# Side-chain replacements in a minibinder against a Rubellimicrobium S30EA protein

The target was the sigma 54 modulation protein / S30EA ribosomal protein from Rubellimicrobium, or possibly one domain of it.

Target sequence: MFMQIQINSGDNVTLDASTALHIEEQIRGILARFEDSLTRIEIHLSDDSAARSTDSDIRCAIEARPAGLDPLGVTHLAGDPLEAALGAGRKMARQLDSVLGRRSETKGGDSIRGGGA

Starting minibinder: SPGQLSPREKELAKKYYRDIVDELFRRLGRDPEESRRMSPGELHRVFRANAALFAQTARDVIAALEAAAQ

Every structure and outcome here reflects a computed prediction of the interface, and none was measured in a laboratory.

Trial 1. With lysine in place of the binder's Leu5 and isoleucine in place of Leu43, its predicted hold on the target loosened greatly. Leu5, in a loop, had rested on target Ala17, and Leu43, in helix 3, on target His22. The variant could not be placed reliably, and this trial alone could not divide the blame. The starting design remained the current lead.

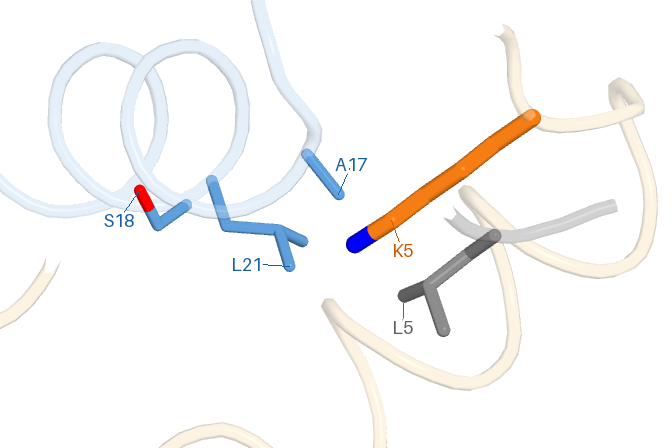
Lysine (orange) in place of Leu5 (gray), overlaid on the earlier pose, with target Ala17, Ser18 and Leu21 in blue. The close-ups each come from a single predicted structure, whose polar contacts are dashed; the text counts only contacts that most of the models share.

Trial 2. Due to glycine in place of Ala13 and leucine in place of Tyr17, the modelled interaction was severely undermined. Both original helix 1 residues had touched target Leu21, and the tyrosine also lay against target His22 and Glu25. No dependable binding mode emerged, perhaps because the smaller residues covered this patch poorly.

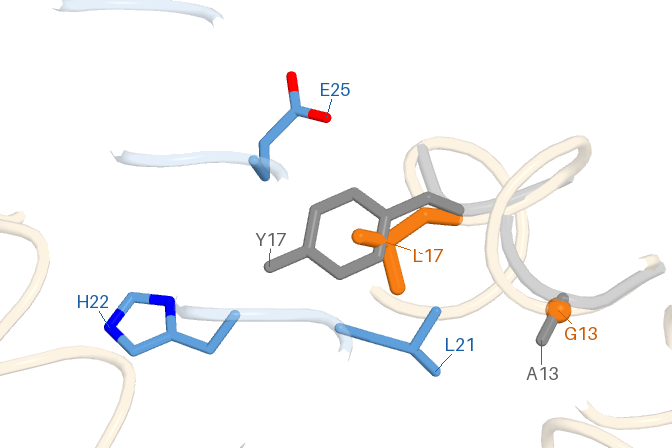
Leucine in place of Tyr17 and glycine in place of Ala13, overlaid on the earlier pose beside target Leu21, His22 and Glu25.

Trial 3. Swapping in isoleucine for Tyr17 left a far weaker predicted binder, with no trustworthy position on the target. Here the tyrosine was the only change. A short, branched side chain probably could not span target Leu21, His22 and Glu25 as the flat aromatic ring had.

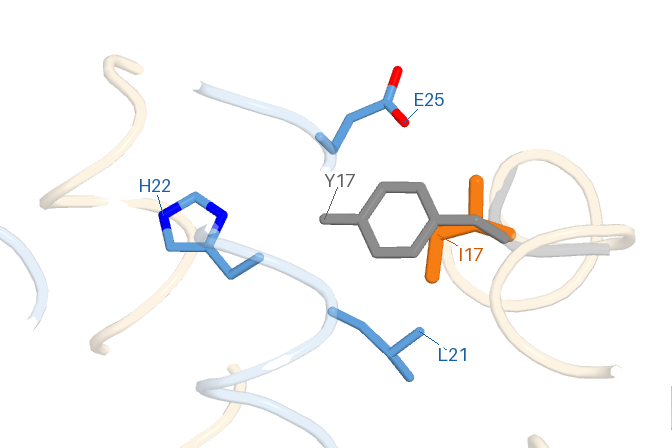
Isoleucine in place of Tyr17, overlaid on the earlier pose beside target Leu21, His22 and Glu25.

Trial 4. With alanine in place of Pro40, the binder's predicted grip held about steady. The backbone hydrogen bond to target His22 and the packing against target Gln26 survived, while contact with target Leu86 was lost. The proline ring therefore seemed dispensable, but alanine offered no gain and was not kept.

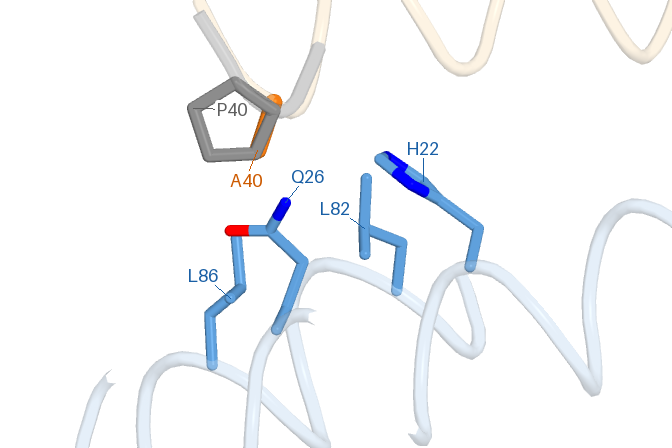
Alanine in place of Pro40, with target His22, Gln26, Leu82 and Leu86.

Trial 5. With histidine in place of Gln4 and arginine in place of Lys10, the computed interaction was essentially undisturbed. Gln4 had only grazed target Leu15 and Asp16, and histidine found no lasting contact. Arginine, like lysine, just brushed target Leu21. There was apparently little to lose at either position, and neither replacement was carried forward.

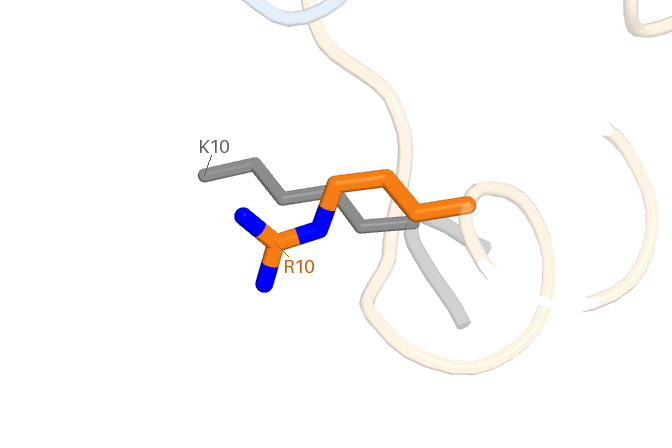
Arginine in place of Lys10, with no target residue near enough to draw.

Trial 6. Swapping in lysine for Leu5, this time alone, left a much weaker predicted binder that could not be docked with confidence. This replacement was thus enough to account for trial 1, leaving the effect of Ile43 unknown. The methyl group of target Ala17 presumably suited leucine, whereas it offered nothing to compensate a charged amine.

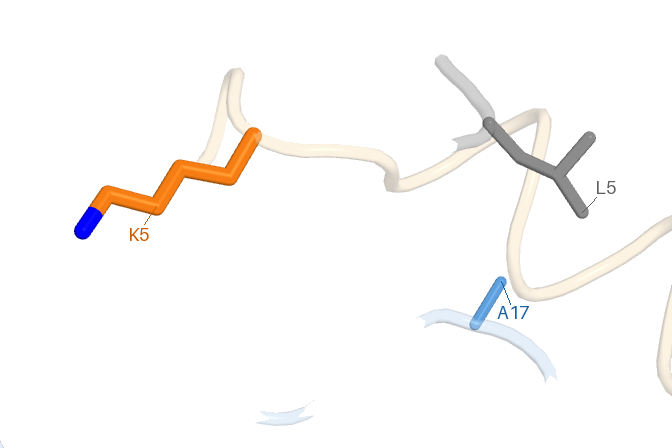
Lysine in place of Leu5, overlaid on the earlier pose beside target Ala17.

Trial 7. Once arginine stood in place of Tyr17 and valine in place of Pro40, the predicted hold loosened sharply. Tyr17 had covered target Leu21, His22 and Glu25, and Pro40 had met target His22, Gln26 and Leu86, but the variant had no reliable placement. Trials 3 and 4 made the lost tyrosine the likelier cause, although valine was never tested alone.

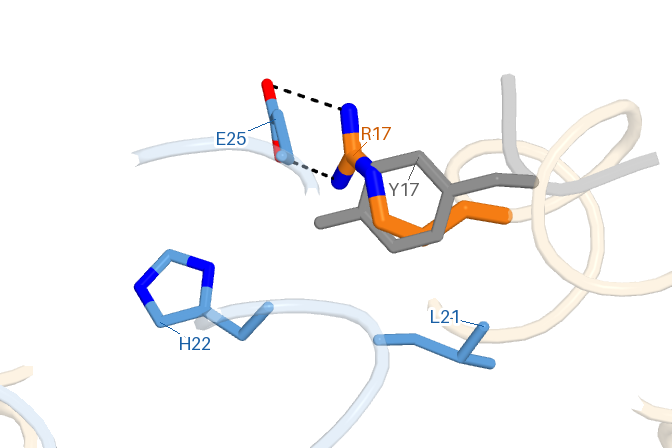
Arginine in place of Tyr17, with target Leu21, His22 and Glu25.

Trial 8. Due to serine in place of Ala13 and histidine in place of Tyr17, the modelled interaction was badly undermined, and no convincing complex formed. Histidine kept a ring, but a smaller one, and both replacements made the surface that had covered target Leu21 more polar. That probably suited the leucine poorly, though the two effects could not be separated.

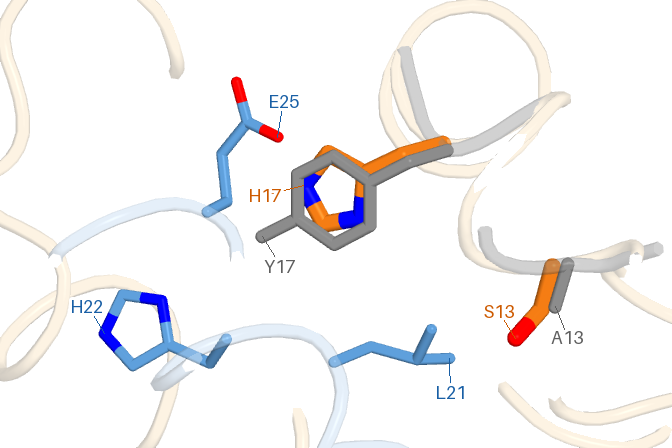
Histidine in place of Tyr17 and serine in place of Ala13, overlaid on the earlier pose beside target Leu21, His22 and Glu25.

Trial 9. Swapping in arginine for Phe47 gave a far weaker binder in the prediction. From helix 3, the phenyl ring had lain across target Ser18 and His22, a helical turn apart. With arginine the binder's position became uncertain, plausibly because a flexible, charged chain is costly to bury where a rigid, nonpolar ring once fitted.

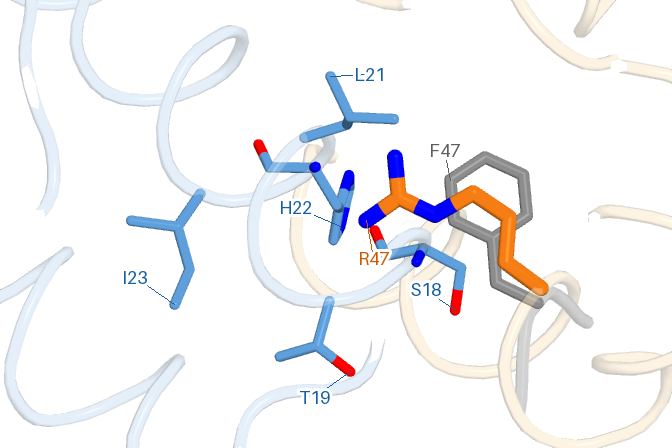
Arginine in place of Phe47, overlaid on the earlier pose beside target Ser18, Thr19, Leu21, His22 and Ile23.

Trial 10. With lysine in place of Ala13 and tyrosine in place of His44, the expected hold became much looser. Ala13 had sat against target Leu21, and His44 among target Thr19, His22 and Leu82. Either larger side chain might have crowded the interface, but there was no credible pose to show which.

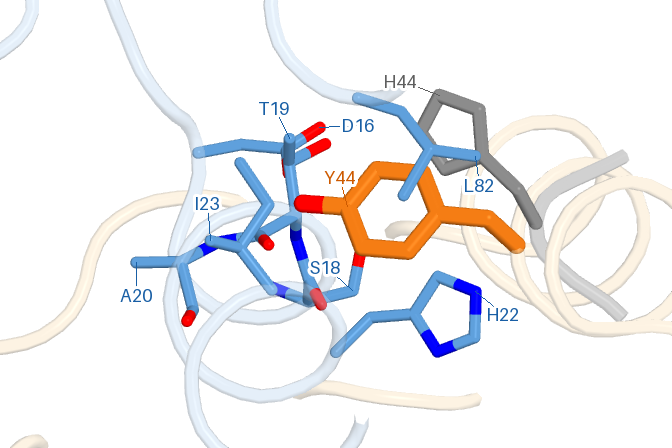
Tyrosine in place of His44, overlaid on the earlier pose, with target residues including Thr19, His22 and Leu82.

Trial 11. Due to glutamine in place of Arg48, the predicted interaction was reinforced. The arginine, in helix 3, had made no consistent contact, whereas glutamine formed a hydrogen bond to target Thr19. The shorter, neutral amide seemed to have the reach needed for the threonine hydroxyl. This variant became the current lead.

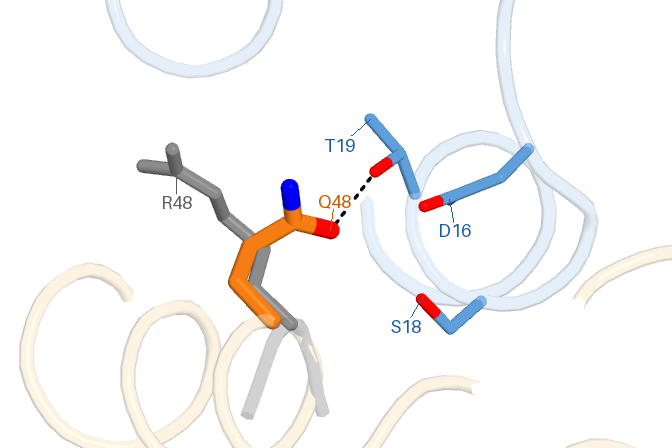
Glutamine in place of Arg48, with target Asp16, Ser18 and Thr19.

Trial 12. Swapping in leucine for Lys10 and histidine for Gly41 left a stronger predicted binder than the current lead. Where lysine had only skimmed target Leu21, leucine packed against both it and target Ala17, a sensible match of nonpolar surfaces. Gly41 had hardly reached target Leu82, while histidine lay against target Leu82 and Glu83 and hydrogen bonded to the glutamate. Either replacement could have supplied the gain, and both joined Gln48 in the current lead.

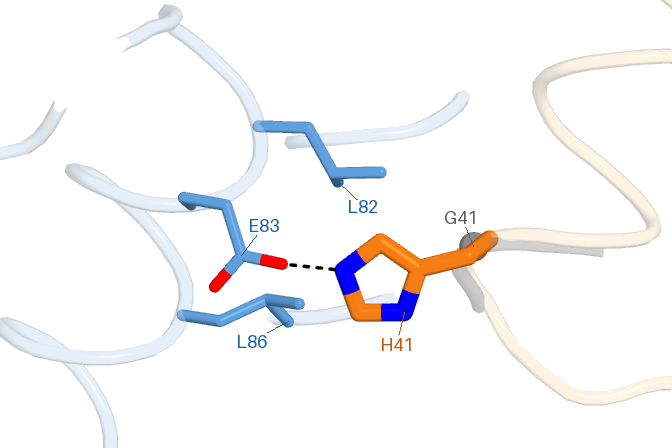
Histidine in place of Gly41, with target Leu82, Glu83 and Leu86.

Trial 13. With proline in place of Ala13, the computed hold loosened greatly. Proline still touched target Leu21, and binder His44 even gained a hydrogen bond to target Thr19, so the contacts did not explain the loss. Strain in helix 1 was a reasonable guess, since proline lacks the amide hydrogen that a helical backbone uses.

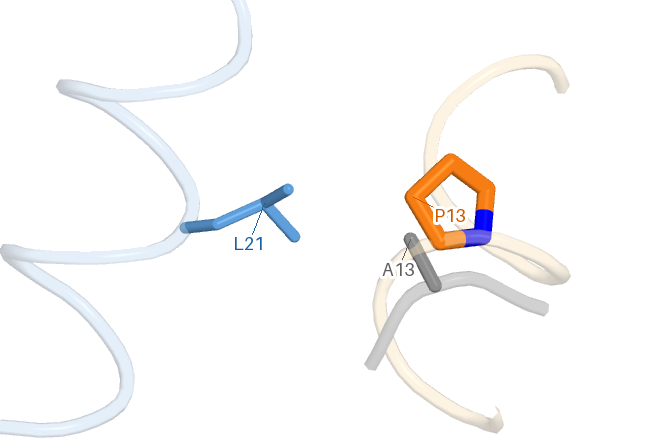
Proline in place of Ala13, beside target Leu21.

Trial 14. With glycine in place of Ala13, the modelled interaction was largely undisturbed. Contact with target Leu21 became marginal, but binder Tyr17 gained packing and a hydrogen bond with target His22, perhaps in compensation. This pointed toward Leu17 as the problem in trial 2, although the surrounding design had since changed. The current lead kept its alanine.

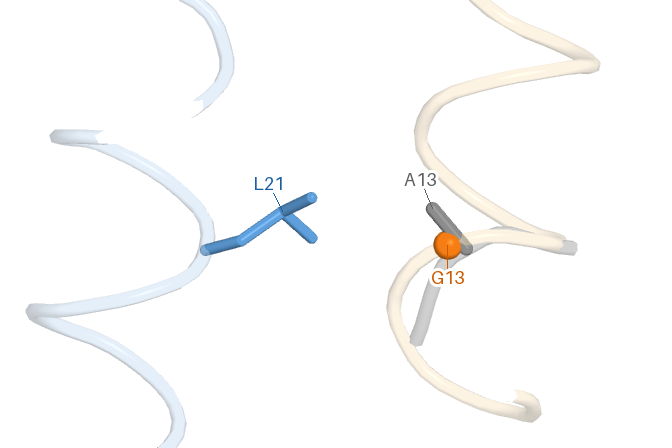
Glycine in place of Ala13, beside target Leu21.

Trial 15. Swapping in threonine for Gly3 left an about equally good predicted binder. This loop position hydrogen bonded to target Ala17 backbone to backbone, which either residue could do. Neighbouring binder Gln4 gained a hydrogen bond to the backbone of target Leu15 without evident benefit, and the current lead stayed as it was.

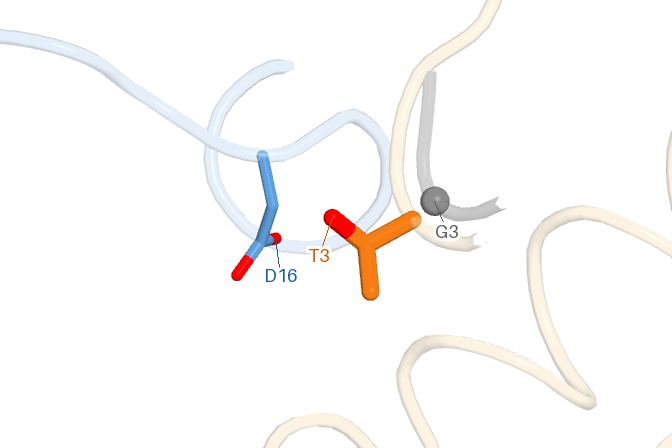
Threonine in place of Gly3, beside target Asp16.

Trial 16. With threonine in place of Gly3 and arginine in place of Lys14, the predicted hold tightened. The loop made the same hydrogen bonds as in trial 15. Arginine kept the lysine's packing and salt bridge with target Glu24 but lost its hydrogen bond to the backbone of target Ile5, and binder Leu10 slipped off target Ala17. Since threonine alone had been neutral, the gain appeared to come from arginine, at least alongside Thr3. The contacts did not show why, though a guanidinium group can pair especially well with a carboxylate. Both replacements entered the current lead.

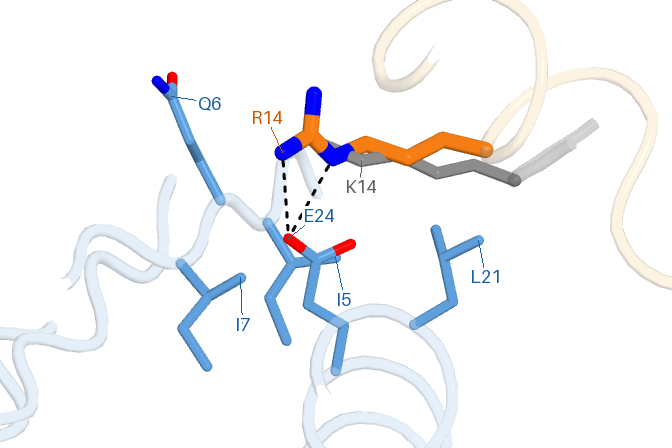
Arginine in place of Lys14, with target Ile5, Gln6, Ile7, Leu21 and Glu24.

Trial 17. Due to asparagine in place of Arg14 and leucine in place of Tyr17, the computed interaction was undermined. The salt bridge and packing with target Glu24 gave way to a hydrogen bond. Leu17 reached target Glu25 but no longer target Leu21, while binder Leu10 regained target Ala17. Both the missing charge and the missing ring may have mattered, and neither replacement was kept.

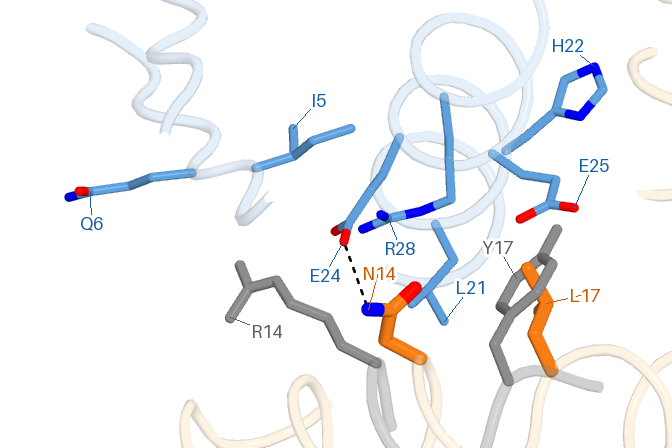
Asparagine in place of Arg14 and leucine in place of Tyr17, with target residues including Leu21, His22, Glu24 and Glu25.

Trial 18. Swapping in leucine for Ala13 and methionine for Leu43 left a far weaker predicted binder in a shifted pose. Leu13 still met target Leu21, but Met43 lost the contact with target His22. Binder Gln4, Leu10 and Tyr17 let go of target Leu15, Leu21 and Glu25, respectively. New contacts from Thr3 to target Asp16 and from Leu10 to target Ala20 did not compensate. Bulk at position 13 may have pushed the binder aside, though methionine could have contributed. The variant was dropped.

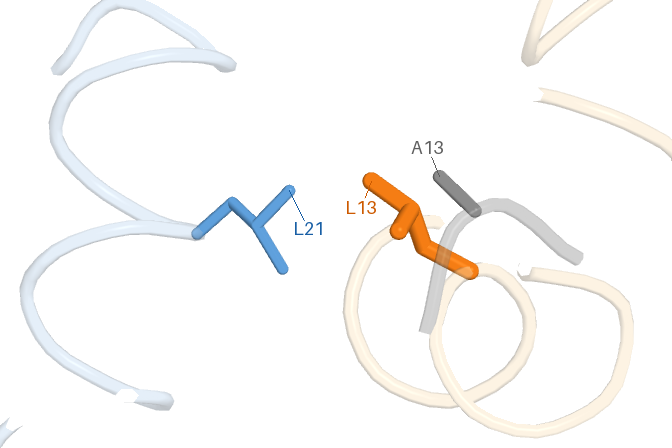
Leucine in place of Ala13, beside target Leu21.

The best design overall came from trial 16. It carried Thr3, Leu10, Arg14, His41 and Gln48, had a confidently modelled interface, and was predicted to be a far better binder than the start.

Final sequence: SPTQLSPRELELARKYYRDIVDELFRRLGRDPEESRRMSPHELHRVFQANAALFAQTARDVIAALEAAAQ

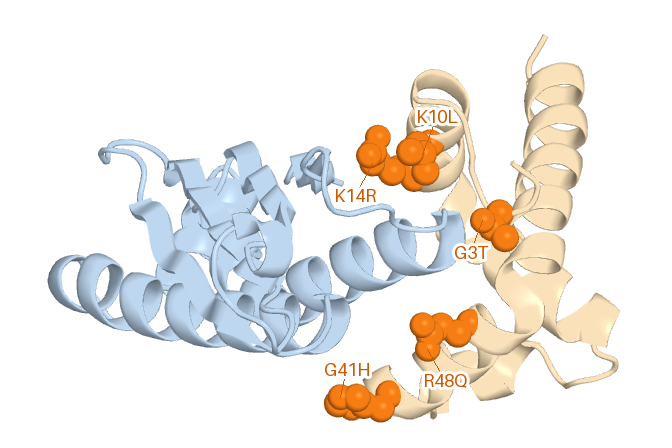
The final complex, with the target in pale blue, the binder in pale orange and the side chains that differ from the start as orange spheres.

The predictions favored a binder that covered the target helix from Ala17 to Glu25 with nonpolar and aromatic side chains. The clearest needs were leucine at binder position 5 against target Ala17, tyrosine at 17 over target Leu21 and Glu25, and phenylalanine at 47 across target Ser18 and His22. Binder Leu43, His44 and Phe54 also packed on this helix, but their separate contributions went untested. Position 13, facing target Leu21, did best as a small residue, alanine or glycine, while positions 3 and 40 hydrogen bonded through the backbone and allowed some variation.

Around that core, the predictions favored side chains that reached a matching partner: arginine at 14 for target Glu24, glutamine at 48 for target Thr19, and, as a pair, leucine at 10 for target Leu21 with histidine at 41 for target Leu82 and Glu83. They argued against positive charge at binder positions 5 and 47, proline at 13, and giving up Tyr17. Bulk at 13 also looked best avoided, although that inference rested only on paired replacements.